The starting design is an 84-residue minibinder that lays three helices against a PX domain-containing protein from Euteleostomi. Helix 1 rests on the target's strands, helix 2 runs along a target helix and neighbouring loops, and helix 3 reaches one of those loops.

Target: MSIKHHTQSLARFYTVSEPRRHPRGHTVYKVTARIVSRRNPEDVQEIVVWKRYSDFKKLHKDLWQIHKNLYRHTELFPPFAKAIVFGRFDETVIEERRQCAEDLLQFSANIPALYNSKQFEDFFKVLSQGDLHLSSSPTIPC

Starting binder: MRLRASRSIRDRLENFIFMAEQAKRYLSPRSQRAYIAGAFYQLERESRDNPELSEAFREVARSFKGDPDFGEKALKFVRELLRQ

All structures and outcomes here are computed, so statements about binding describe predicted interface quality and have not been tested by experiment. Each round edits the parent, the best binder so far. Target residues are always marked as such.

## Round 1: E14D+A39V+R58S+K65Y

E14 grazes target R38, A39 rests on target N110, R58 hydrogen-bonds to target H73, and K65 skims target E75 and L76. What happens when all four change?

Prediction: The score is about level, and the parent stays. D14 forms a salt bridge with target R38 and Y65 meets target L76, while S58 loses the hydrogen bond. Gains and losses may cancel.

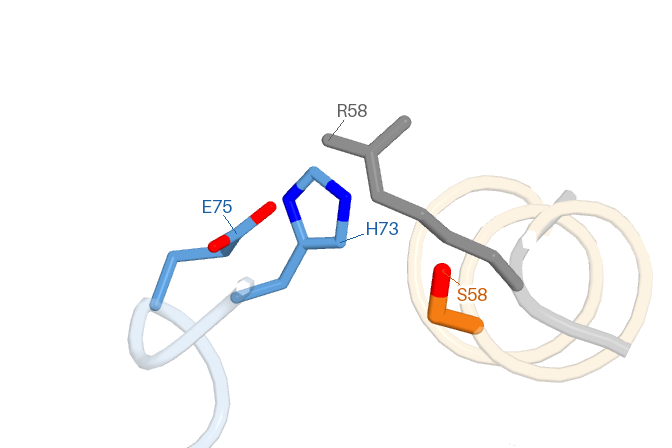
R58S beside target H73 and E75, with the old side chain gray, the new one orange and target residues blue. Throughout, dashed lines are the polar contacts of just the one model drawn; the text follows the consensus of the predictions, so the two can differ.

## Round 2: A23Y+Y35P+A39S+Q42H

A23 touches target F13, Y35 spans target F13, Q106, A109 and N110, A39 meets target N110, and Q42 hydrogen-bonds to target Y71. How does this combination fare?

Prediction: It is inferior by the score. Y23 and S39 hydrogen-bond to target N110, but H42 loses its bond and P35 gives up most of the tyrosine's packing. Proline may also strain helix 2.

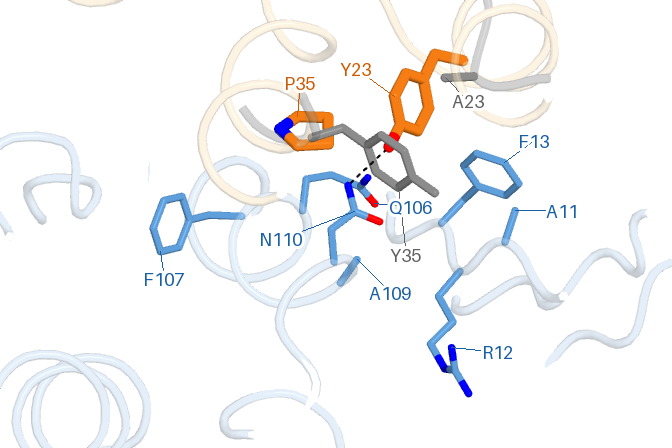
Y35P and A23Y near target F13, Q106 and N110.

## Round 3: A23G

A23, in helix 1, sits against the ring of target F13. What does removing its methyl group do?

Prediction: Predicted affinity increases, and A23G is carried forward. G23 hardly contacts the ring, but M19 reaches target S37 and R30 hydrogen-bonds to target Q99, while Y26 and F64 lose some packing. The extra room may let the helices settle better.

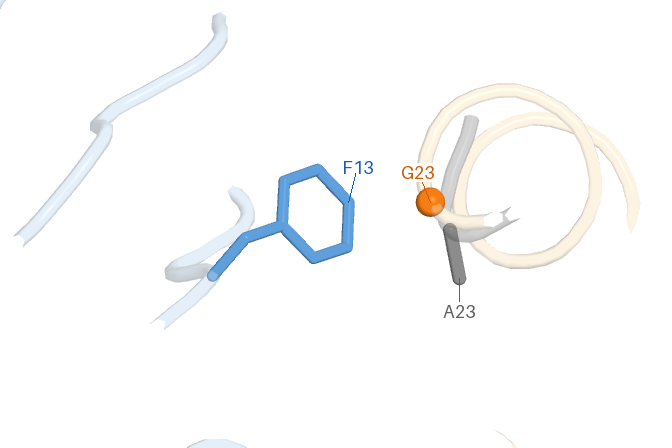
A23G beside target F13.

## Round 4: A34F

A34, in helix 2, lies against target D103 and Q106. How does an aromatic ring do here?

Prediction: Modelled affinity is essentially unchanged, so the parent stays. F34 adds target P78 and F107, but R30 and S31 lose contacts, possibly offsetting the gain.

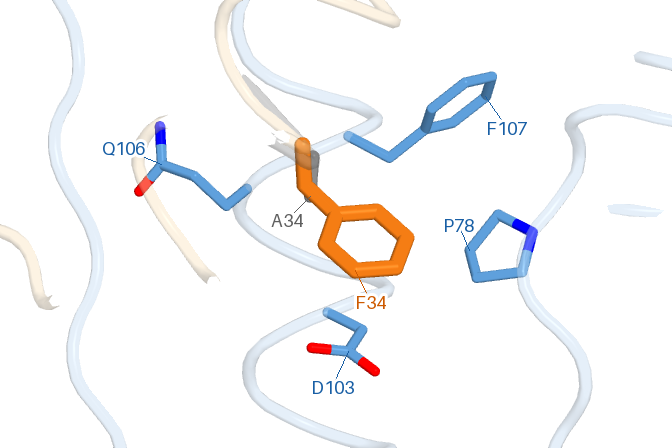
A34F among target P78, D103, Q106 and F107.

## Round 5: M19A+R30N+A37G+R45K

M19 covers target L10, A11, S37 and R38, and R30 pairs with target D103. A37 touches target F107, and R45 bonds to the backbone of target L70. What follows from shortening all four?

Prediction: The set is predicted to weaken binding. A19 and G37 scarcely reach the target, N30 replaces a salt bridge with a hydrogen bond, and K45 loses the backbone bond. Any of these could contribute.

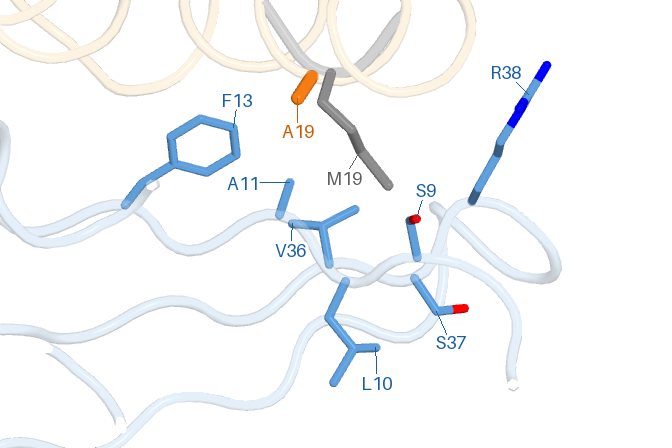
M19A near target L10, A11, S37 and R38.

## Round 6: G38F

G38, in helix 2, only brushes target F107, N110 and I111. What does a large side chain do there?

Prediction: Computed affinity decreases. F38 contacts target L76, F107 and N110, but the binder shifts and M19 leaves target S37 and R38. The ring probably needs more room than the original pose offers.

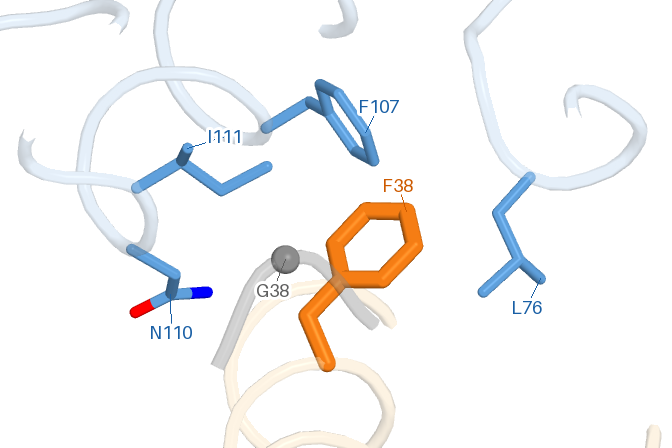
G38F among target L76, F107, N110 and I111.

## Round 7: K65R

K65, in helix 3, bonds to the backbone of target E75 and leans on target L76. Does the choice of basic residue matter?

Prediction: The score hardly moves, and K65 stays. R65 bonds instead to the backbone of target L76 and F77, apparently an equivalent hold on the loop.

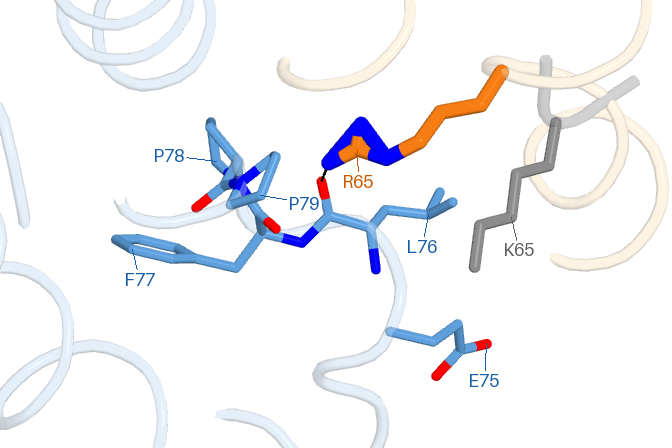
K65R beside target E75, L76 and F77.

## Round 8: R58H

R58, also in helix 3, lies against target H73 and hydrogen-bonds to it. How does histidine compare?

Prediction: It roughly ties with the parent and is not kept. H58 retains the packing without the bond, while E44 gains a bond to target H73, perhaps compensating.

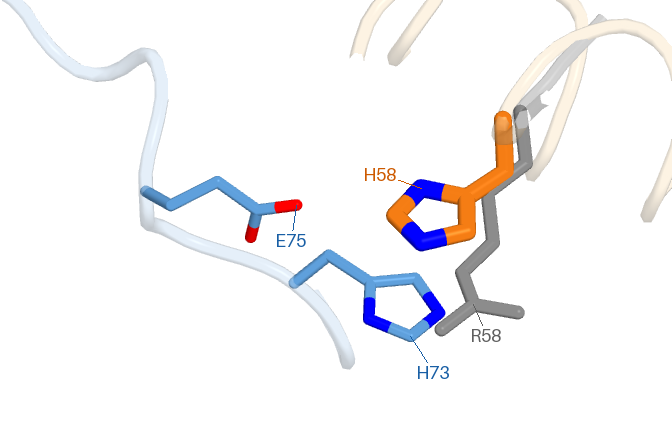
R58H beside target H73 and E75.

## Round 9: R30E+A39F+R45Q+K65P

R30 engages target Q99 and D103, A39 meets target N110, and R45 and K65 bond to the target's backbone. What is the effect of replacing them?

Prediction: This variant is inferior by the score. E30 loses the salt bridge, Q45 loses its backbone bond, and P65 makes no lasting contact. Repulsion between E30 and target D103 is one plausible cause among several.

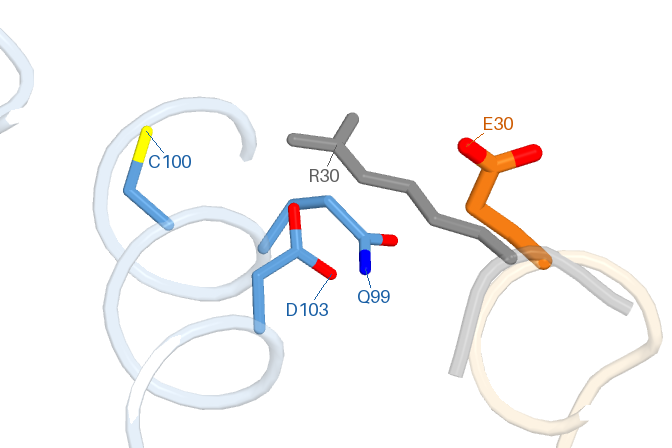
R30E near target Q99, C100 and D103.

## Round 10: F18W+A39I+Q42K+R45M

F18 rests on target R38 and P41, and A39 on target N110. Q42 and R45 hydrogen-bond to target Y71 and L70, respectively. How does the interface respond?

Prediction: Binding is predicted to weaken. W18 spreads onto target A11, V36 and S37 as M19 loses most of its contacts, suggesting competition for one surface. The hydrogen bonds from positions 42 and 45 also disappear.

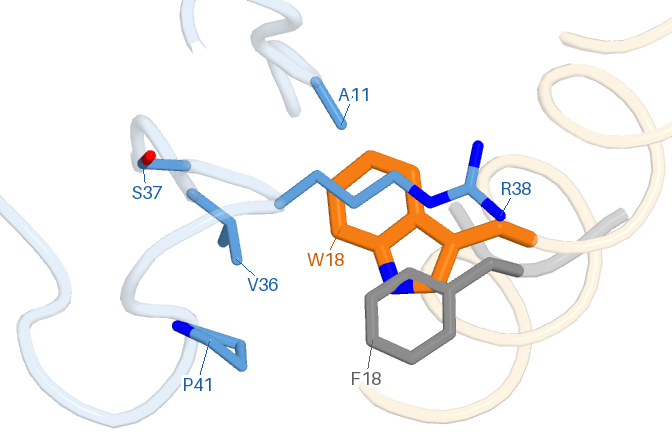
F18W among target A11, V36, S37, R38 and P41.

## Round 11: M19L+Y35A+R58N+A61I

M19 lies across the target's strands, Y35 covers target F13, Q106 and N110, R58 bonds to target H73, and A61 grazes target L76. Where do these edits leave the design?

Prediction: Expected affinity decreases. I61 gains packing against target L76, but L19 keeps only target A11, and A35 no longer reaches target F13. The backbone bond from position 35 survives, as with proline, which hints that the ring itself matters.

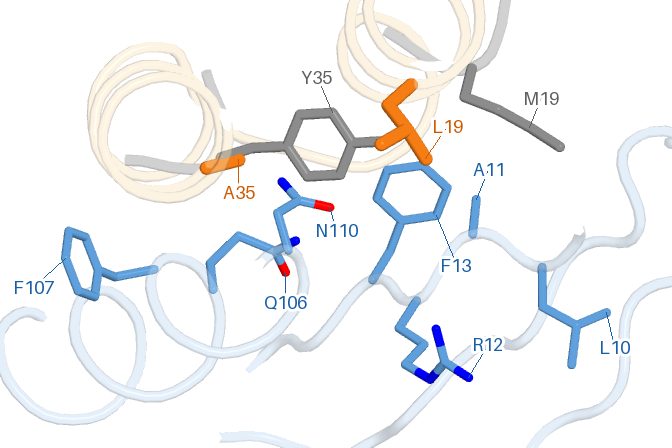
Y35A and M19L near target A11, F13, Q106 and N110.

## Round 12: R58K

R58 still hydrogen-bonds to target H73. What if lysine supplies the charge?

Prediction: The score is comparable, and the parent stays. K58 touches target H73 without bonding to it, further suggesting that this bond is dispensable.

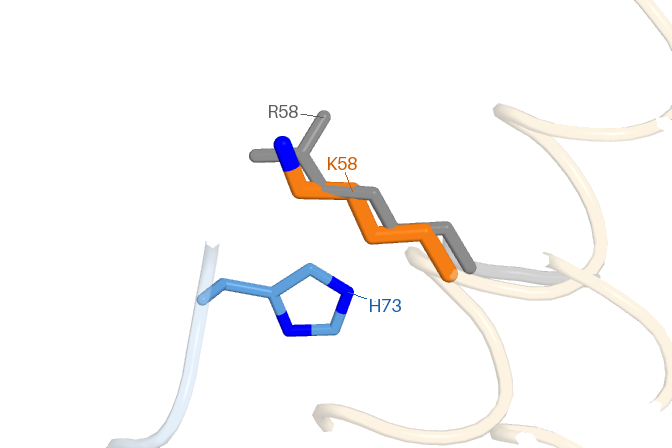
R58K beside target H73.

## Round 13: A34G+A37W+Q42E+K65A

A34 touches target D103 and Q106, A37 meets target F107, Q42 bonds to target Y71, and K65 holds target E75 and L76. What does this mix of sizes and charges do?

Prediction: It is predicted to weaken binding greatly. W37 contacts target L76 instead of F107, G34 and A65 lose their packing, and E42 keeps the glutamine's contacts. Tryptophan may be too bulky and glycine may loosen the helix, but neither is tested alone.

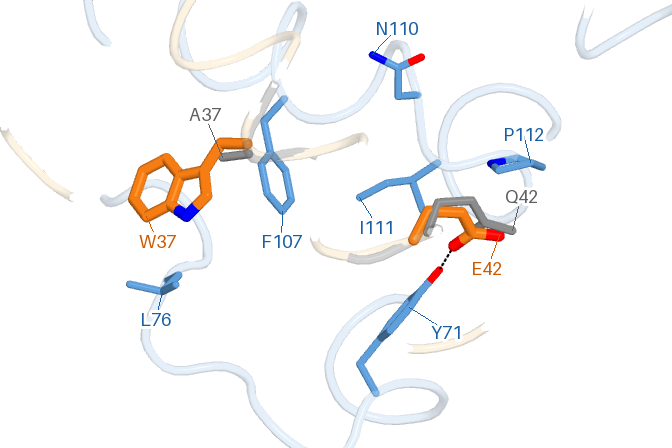
Q42E and A37W near target Y71, L76, F107 and P112.

## Round 14: Q22V+A34W+A37M+G38Y

Q22 rests on target F13, while A34, A37 and G38 face the target helix around Q106, F107 and N110. How does a more hydrophobic face perform?

Prediction: It is far inferior by the score. V22 adds target V36 and Y38 presses on target F107 and N110, yet W34 and M37 find no stable contact. Bulk at position 38 may prop the helices apart, consistent with round 6.

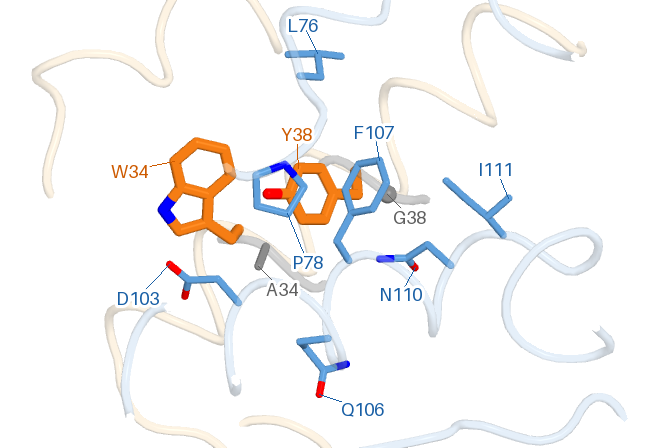
G38Y and A34W near target D103, Q106, F107 and N110.

## Round 15: R45L

R45, in helix 2, bonds to the backbone of target L70 and lies on target Y71. What happens without its polar tip?

Prediction: Computed affinity holds about steady, and R45 stays. L45 loses the bond but still meets target Y71, so nonpolar contact seems sufficient.

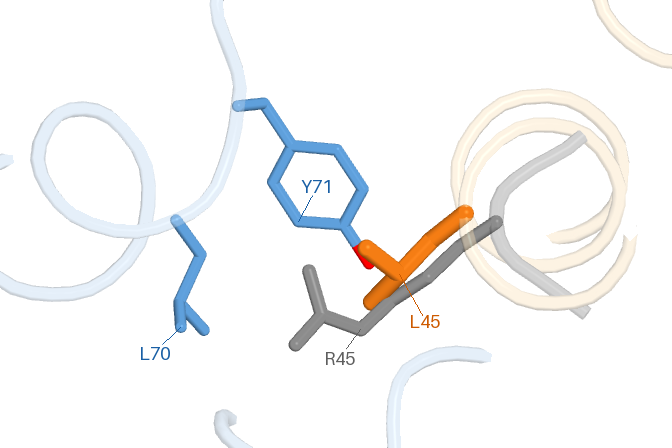
R45L beside target L70 and Y71.

## Round 16: G23L

G23 makes only glancing contact with target F13. What does leucine do next to that ring?

Prediction: Modelled affinity decreases sharply. L23 does contact the ring, and M19 loses target S37. The contacts alone do not explain so large a drop, though crowding would fit glycine's advantage over alanine.

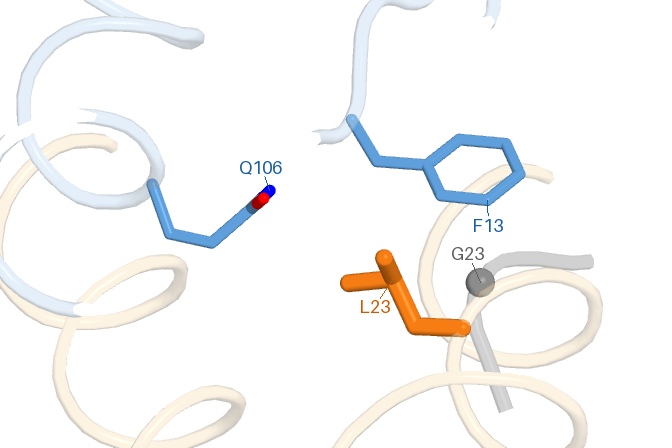
G23L near target F13 and Q106.

## Round 17: A37L+R45H+R58H+R62L

A37 touches target F107, R45 engages target L70 and Y71, R58 bonds to target H73, and R62 has no regular target partner. What comes of changing them together?

Prediction: The variant is superior by the score, and all four edits are kept. L37 bridges target L76 and F107, H45 rests on target Y71, H58 and E44 bond to target H73, and L62 skims target E75 and L76. Leucine plausibly suits the hydrophobic patch at position 37, and R58H alone was neutral, but no single edit can be credited.

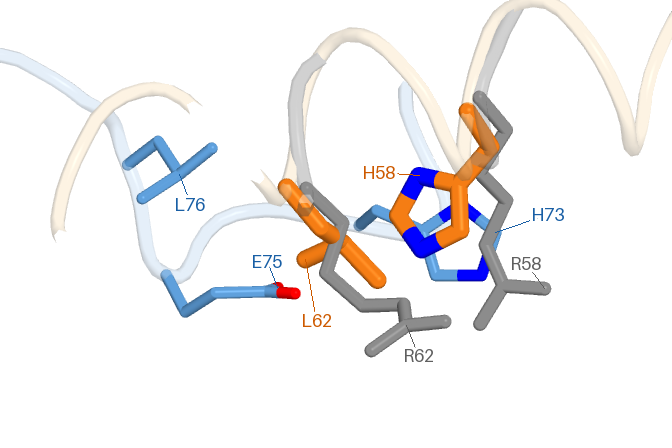
R58H and R62L near target H73, E75 and L76.

## The best design

The best design carries A23G+A37L+R45H+R58H+R62L. It is far superior to the start by the score, and its interface is predicted with confidence.

Final binder: MRLRASRSIRDRLENFIFMAEQGKRYLSPRSQRAYILGAFYQLEHESRDNPELSEAFHEVALSFKGDPDFGEKALKFVRELLRQ

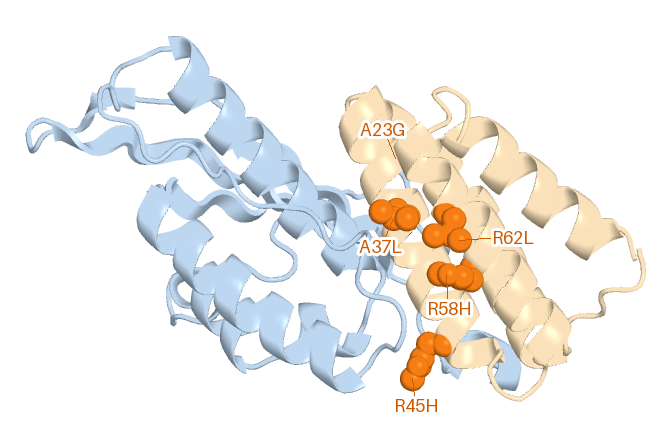
The whole final complex, with the target pale blue, the binder pale orange and side chains that differ from the start as orange spheres.

## What this target wants

The predictions favor hydrophobic coverage of the target's strands. F18 and M19 cover the area around target A11 and R38, while Q22, Y26, L27 and Y35 surround target F13. Along helix 2, L37 and Y41 share target L76 and F107, flanked by a positive R30 opposite target D103 and a hydrogen-bonding Q42 opposite target Y71. Support for these choices comes from modelled contacts and combined edits, so their individual weights are uncertain.

Single edits speak more clearly. They favor glycine at positions 23 and 38, where larger side chains add contacts yet lower predicted affinity. Positions 34, 45, 58 and 65 each accept an alternative with little change in score.

Above all, the predictions favor avoiding bulk at positions 23 and 38. More tentatively, they argue against removing the Y35 ring, trimming or crowding M19, placing an acid at position 30, and putting something as large as tryptophan at position 37.